# Editing a nanobody against a BolA-family protein

How do you cover a protein surface that is oily in some places and polar right next door? The site here mixes a tyrosine and several aliphatic side chains with glutamines, a histidine and neighboring opposite charges. A binder has to shield the nonpolar parts from water without stranding the polar ones.

The target is a putative transcriptional regulator of the BolA superfamily from Gammaproteobacteria, possibly one domain of it: MIEDIKNRLSEHFPDSDITVQGEGSHYDLQVISSAFDGVRPVKRQQMVYAAINDWIRDGALHAVNIKAISPSE

The starting nanobody is: QVQLQESGGGLVQAGGSLRLSCAASGTTLSNKDVGWYRQAPGKERELVAGIWSDDSIKYADSVKSRFTISRDNAKNTVYLQMNSLKPEDTAVYYCAAIVIGDVLKMYWGQGTQVTVSS

The two are predicted to dock like this:
Amino acid sequence: MIEDIKNRLSEHFPDSDITVQGEGSHYDLQVISSAFDGVRPVKRQQMVYAAINDWIRDGALHAVNIKAISPSE
Amino acid sequence: QVQLQESGGGLVQAGGSLRLSCAASGTTLSNKDVGWYRQAPGKERELVAGIWSDDSIKYADSVKSRFTISRDNAKNTVYLQMNSLKPEDTAVYYCAAIVIGDVLKMYWGQGTQVTVSS
Repeated sequence: MIEDIKNRLSEHFPDSDITVQGEGSHYDLQVISSAFDGVRPVKRQQMVYAAINDWIRDGALHAVNIKAISPSE
Repeated sequence: QVQLQESGGGLVQAGGSLRLSCAASGTTLSNKDVGWYRQAPGKERELVAGIWSDDSIKYADSVKSRFTISRDNAKNTVYLQMNSLKPEDTAVYYCAAIVIGDVLKMYWGQGTQVTVSS
């Protein structure tokens, strides 16, 4: 599951540095991408959710913590 | 504090009906992804029905045409009407809501038991 999440996030954020940790249905995600430059926190969460919402909606993921970071911060 | 509270579960004979309610406090359910999920002993938790932030609706194939999800924004409640119940529907039913602010949080209710006897 970790590799699946990393691959999905890499597809949506091609220039990113991605860290995925967790097990079962609980995961911590860190995405470092210039796509977040000047983007408000709520929009960053929405952008990452859009990449993985199928897994969340289907119940494969029960808890996800997202850090969406701009390299210039 | 965001809380979700399920109600309406119980024991029912096959062919019967139940209506589950998921009432929220500390957040509004309007324009949010809300789902009903179930978990039978020894099985993974699975989506039963979802009503998404754009008001689109998804059902599991196993419950299609028998179950109806609906949202009452005035009561801040999401319902699951379950008709033509089968023993295979026996499970703990959970509601969940995805709240996206500066952080994303999934909130889960405590669950309500539905038991369908033959």

Numbering runs sequentially along each chain, not by an antibody scheme. All structures and rankings here are computed predictions, with nothing measured at the bench.

At the start, the binder's CDR3 loop lies along the target's helical P41, Q45, Q46, Y49 and I56, and reaches strand residue I66 and loop residue H62. CDR1, CDR2 and the framework gather around the target's R57 and D58. Every edit is to the binder, and each mutant is compared with the parent sequence, the best design up to that point.

## D102->E + V103->Q

This pair of CDR3 edits ranks higher than the starting design. E102 rests against the target's P41, just as the aspartate does. V103 only grazes target Q45, whereas glutamine brings an amide that hydrogen bonds to the backbone of target I66. That bond is a plausible source of the gain, though the edits are not tested apart. Both carry forward.

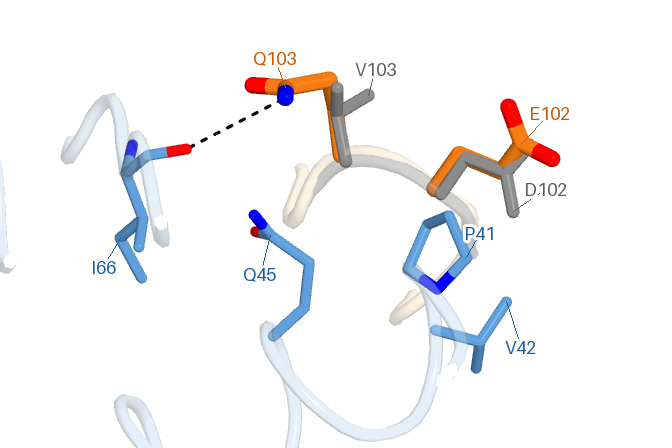
D102->E + V103->Q near target P41, V42, Q45 and I66, with old side chains in gray, new ones in orange and target residues in blue. In every panel, a dashed line is a polar contact in that particular model; the discussion ignores those that don't recur across predictions.

## I98->V + E102->Y + L104->F

The mutant ranks lower than the parent sequence. V98 keeps target Y49 but no longer reaches I56. The aromatics spread further: Y102 adds V42 to its P41 contact, and F104 adds I56 and V64. Meanwhile, binder Q103 loses its bond to I66. The bulkier rings may shift the loop at a cost that extra contact does not repay.

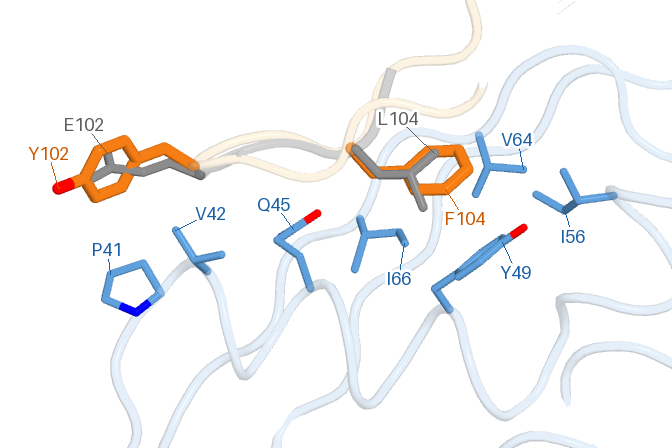
L104->F and E102->Y among target P41, V42, Q45, Y49, I56, V64 and I66.

## I98->V + G101->E

In this combination, the design ranks higher. V98 again touches Y49 and gives up target I56, so that contact appears dispensable. E101 only brushes V42 and Q45, like the glycine before it, while binder Q103 gains a hydrogen bond to target Q45. A small adjustment of CDR3 could explain the result. Both edits join the parent sequence.

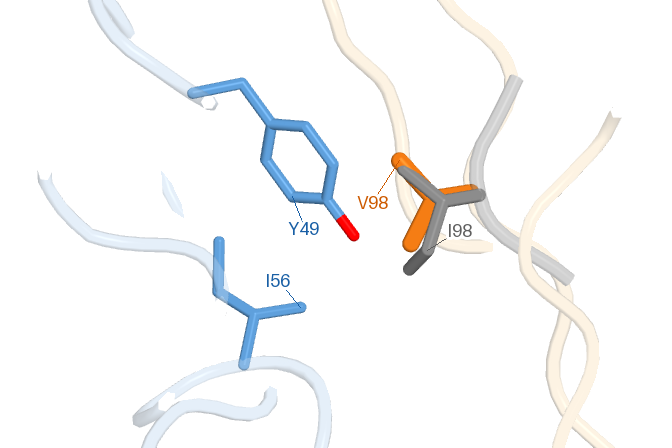
I98->V beside target Y49 and I56.

## I100->S + L104->S

Two serines in CDR3 rank far lower, and the prediction no longer settles on a binding pose. In the parent sequence, I100 lies against target Q45, Q46 and Y49, and L104 against Y49 and I66. Small hydroxyl side chains probably leave too little nonpolar surface to cover this patch.

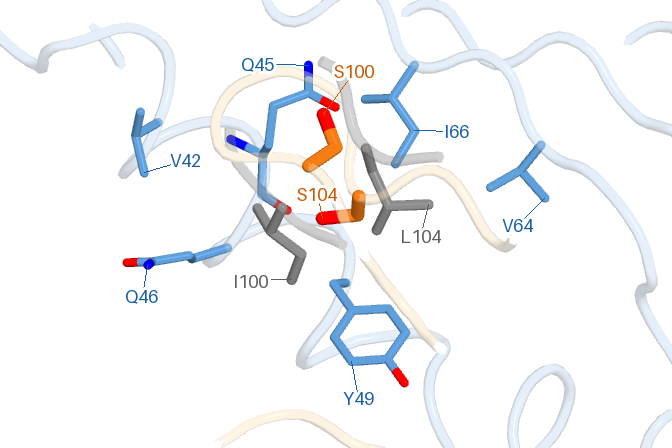
L104->S and I100->S overlaid on the parent's pose, with target V42, Q45, Q46, Y49, V64 and I66.

## D33->Y + V98->A + Q103->R

This mutant also ranks far lower, with no reliable placement on the target. The parent's D33, in CDR1, hydrogen bonds to target Y49 and forms a salt bridge with R57, a charge pairing tyrosine cannot supply. Alanine trims the side chain facing Y49, and arginine replaces the amide bonded to Q45 and I66. Any of these could contribute.

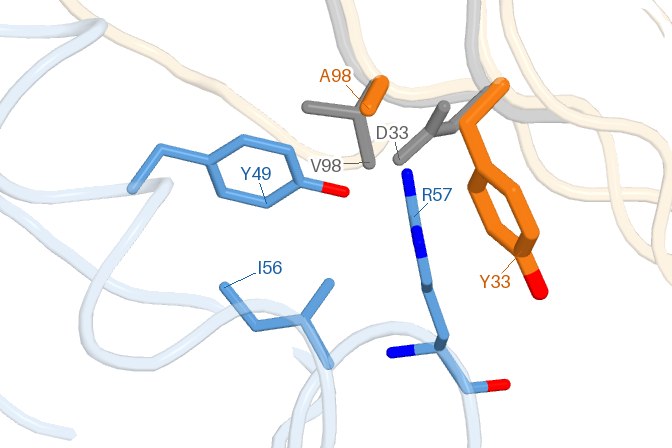
D33->Y and V98->A superimposed on the parent's pose near target Y49, I56 and R57.

## E101->G + E102->D + M106->I

Together, these edits rank higher. Positions 101 and 102 return to their starting residues with little change in contacts, and binder Q103 loses its bond to Q45. I106 sits against target I56 and H62, as methionine does. The contacts do not explain the gain, although a stiffer, branched side chain may fit that spot more snugly. All three edits carry forward.

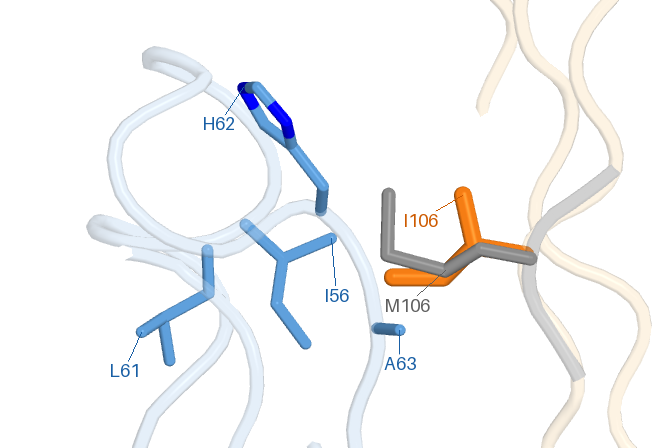
M106->I next to target I56, L61, H62 and A63.

## S53->G + Q103->V + I106->L

Here the design ranks lower. G53, in CDR2, loses serine's faint contact with target R57. Q103 by now only skims Q45 and I66, and valine skims just Q45. L106 keeps both I56 and H62. These small differences offer no clear cause, though leucine's different branching may matter.

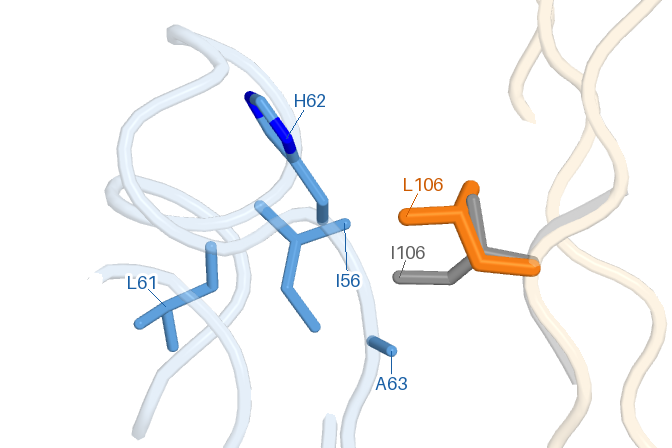
I106->L alongside target I56, L61, H62 and A63.

## S53->R + I100->A

The result ranks far lower. Alanine makes only glancing contact with target V42 and Q46, where isoleucine covers Q45, Q46 and Y49. R53 grazes Q46 instead of R57, perhaps repelled by the like charge. The lost packing at 100 is the more obvious suspect.

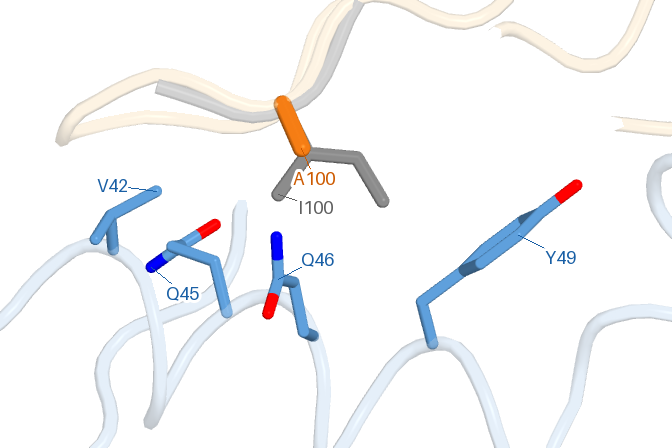
I100->A facing target V42, Q45, Q46 and Y49.

## D33->L + L104->T

With these edits the mutant ranks far lower and has no dependable pose. Leucine at 33 can neither hydrogen bond to target Y49 nor pair with R57. Threonine at 104 is shorter and more polar than the leucine spanning Y49 and I66. Both sides of the tyrosine probably lose support at once.

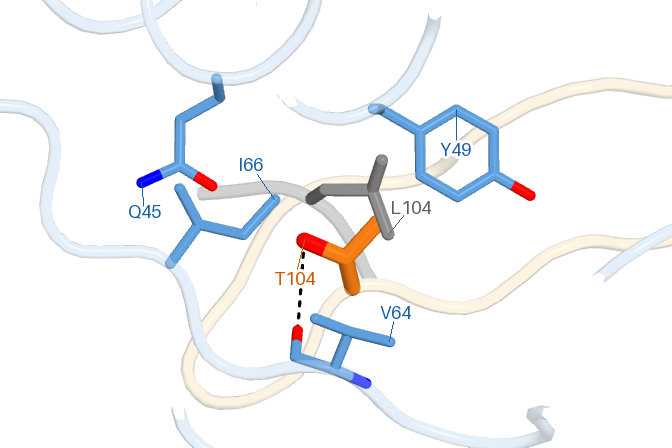
L104->T with target Q45, Y49, V64 and I66.

## I57->T + I106->T

The double threonine mutant ranks far lower. Binder position 57, in CDR2, has no consistent target contact before or after. T106, however, hardly reaches target I56 and H62, which isoleucine presses against. Threonine keeps the branching but is smaller and polar, suggesting that 106 needs hydrophobic bulk. An indirect effect from 57 remains possible.

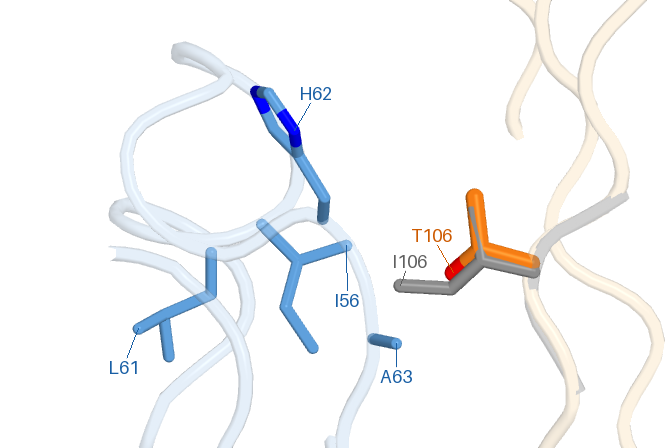
I106->T near target I56, L61, H62 and A63.

## S53->D + G101->N + L104->Y

This trio ranks far lower, even though it adds contacts. D53 forms a salt bridge with target R57, and Y104 extends its packing to Q45, I56 and V64. N101 stays at the fringe, while binder D33 stops packing against Y49. As with phenylalanine, a ring at 104 may be too large to seat without disturbing its neighbors.

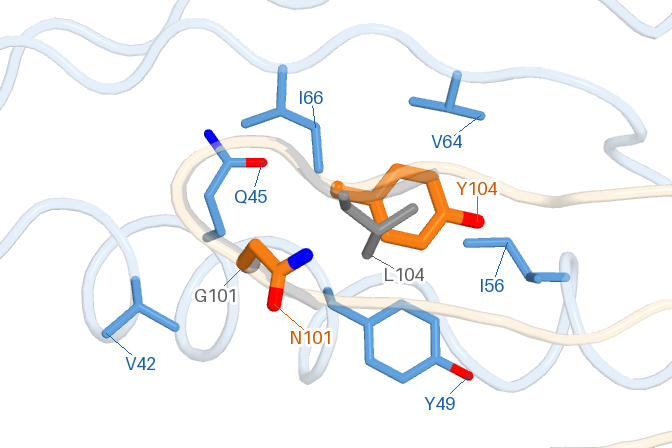
L104->Y and G101->N among target V42, Q45, Y49, I56, V64 and I66.

## D33->Y + L104->F

The two aromatics rank far lower, and no convincing complex emerges. Tyrosine removes the charge that pairs with target R57, while phenylalanine enlarges the side chain against Y49 and I66. An earlier mutant with F104 and D33 holds a pose, which points toward the loss of aspartate, although the backgrounds differ.

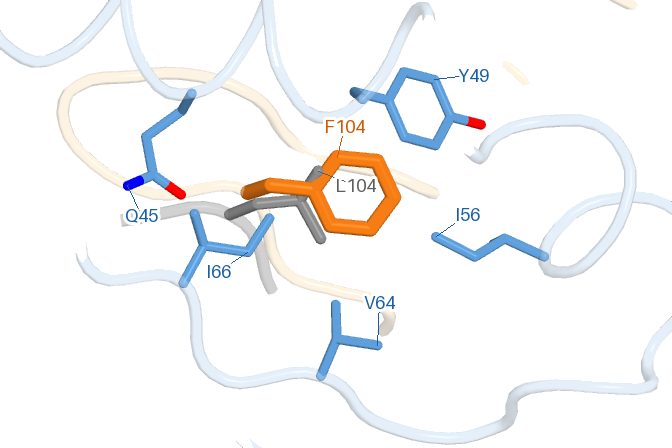
L104->F laid onto the parent's pose, with target Q45, Y49, I56, V64 and I66.

## I100->E + D102->Y

Against the parent sequence, this mutant ranks far lower. E100 hydrogen bonds to target Q46 but gives up Q45 and Y49, while Y102 simply keeps the P41 contact. Elsewhere, binder D33 loses its packing on Y49, and L104 its packing on I66. A new polar bond seems a poor exchange for nonpolar cover.

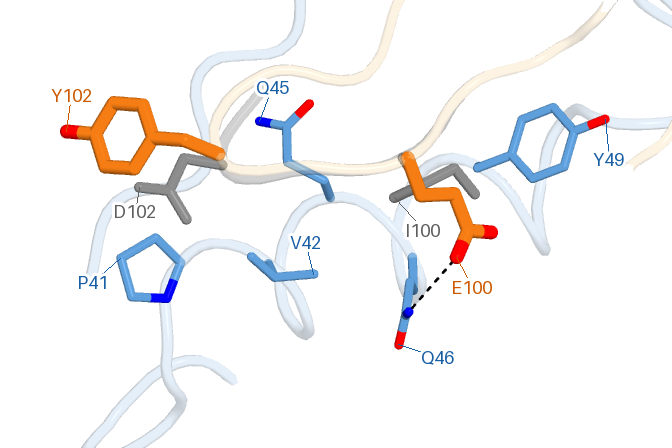
I100->E + D102->Y by target P41, V42, Q45, Q46 and Y49.

## S53->V + I100->L

These edits rank lower, though less severely than the other mutants changing 100 so far. V53 grazes target R57 much as serine does. L100 retains Q46 and Y49 but loses Q45. Leucine matches isoleucine in size and greasiness, so shape may count here too.

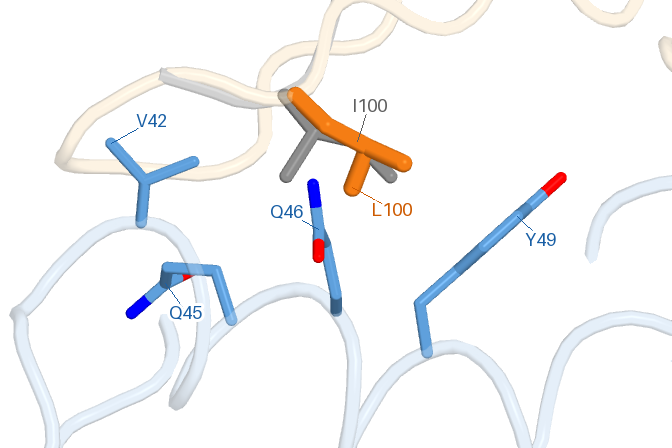
I100->L against target V42, Q45, Q46 and Y49.

## L104->D + I106->K

Placing opposite charges in CDR3 ranks far lower and leaves the pose unresolved. The replaced side chains cover target Y49, I66, I56 and H62. Charged groups would have to shed water to lie on this largely nonpolar surface, probably with little compensation.

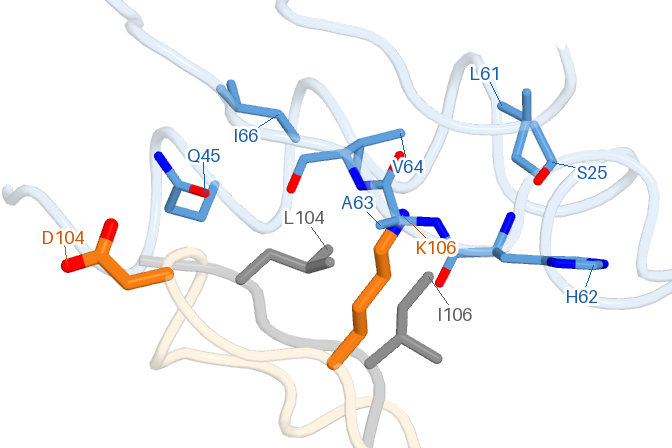
I106->K and L104->D overlaid on the parent's pose, with target S25, Q45, L61, H62, A63, V64 and I66.

## D33->L + W52->N + G101->P

The mutant ranks far lower, again without a trustworthy pose. In the parent sequence, target R57 pairs with D33 and lies against the ring of CDR2's W52, and these edits remove both partners. Proline also restricts the backbone where glycine allows freedom. The separate effects cannot be untangled.

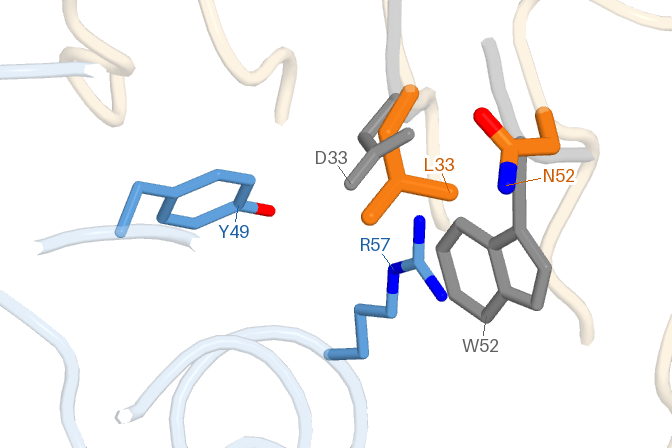
D33->L and W52->N superimposed on the parent's pose beside target Y49 and R57.

## D33->E + I100->T

Modest as they look, these edits rank far lower. E33 preserves the interactions with target Y49 and R57, but T100 shifts to V42 and Q45, leaving Q46 and Y49.

Hydrogen bonds appear from binder Y37 to the I56 backbone, and from the G101 and D102 backbones to Q45. In return, L104 loses its backbone bond to Q45, D102 leaves P41, and I106 leaves H62. The loop seems to settle into a less favorable arrangement.

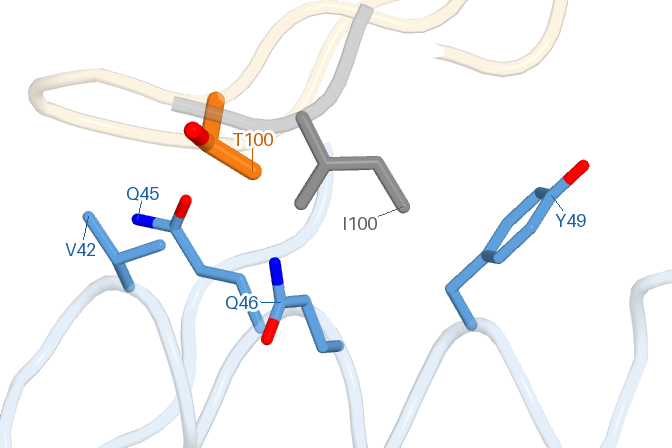
I100->T with target V42, Q45, Q46 and Y49.

## The final design

The best design overall comes from E101->G + E102->D + M106->I. Its net changes from the start are I98->V + V103->Q + M106->I. It ranks far higher than the starting nanobody, with a confidently predicted interface.

Its sequence is: QVQLQESGGGLVQAGGSLRLSCAASGTTLSNKDVGWYRQAPGKERELVAGIWSDDSIKYADSVKSRFTISRDNAKNTVYLQMNSLKPEDTAVYYCAAVVIGDQLKIYWGQGTQVTVSS

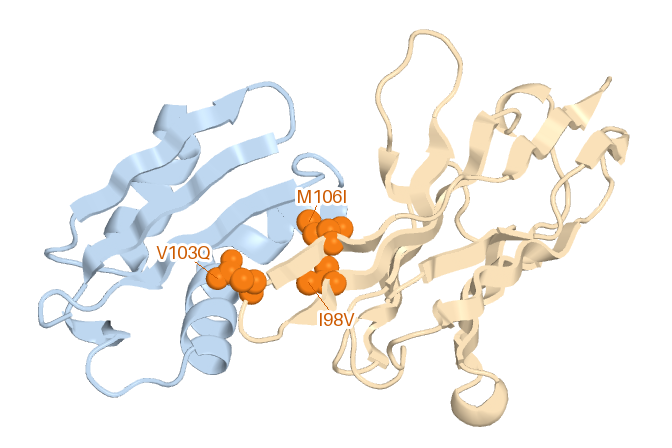
The final complex, with the target in pale blue, the binder in pale orange and side chains that differ from the start as orange spheres.

## What this target wants

The predictions favor medium-sized aliphatic side chains in CDR3: isoleucine at 100 against target Q45, Q46 and Y49, leucine at 104 against Y49 and I66, and isoleucine at 106 against I56 and H62. Valine suffices at 98, and the backbone of 104 hydrogen bonds to Q45. Glutamine at 103 accompanies every improvement, though its hydrogen bonds do not persist.

Beside that patch, they favor aspartate at 33, engaging target Y49 and R57. The final model also has binder W52 and Y37 against R57, K58 and L47 against D58, and R45 and W108 against H62. Apart from W52 in one mutant, these supporting residues go untested. Positions 101 and 102 look more tolerant, accepting glycine or glutamate at the first and either acid at the second.

Because edits always come in groups, the cautions rest on recurring patterns. The predictions disfavor small, polar or charged replacements at 100, 104 and 106, aromatic rings at 104, and loss of the carboxylate at 33. An added hydrogen bond or salt bridge does not rescue any mutant here that disturbs the packing around target Y49.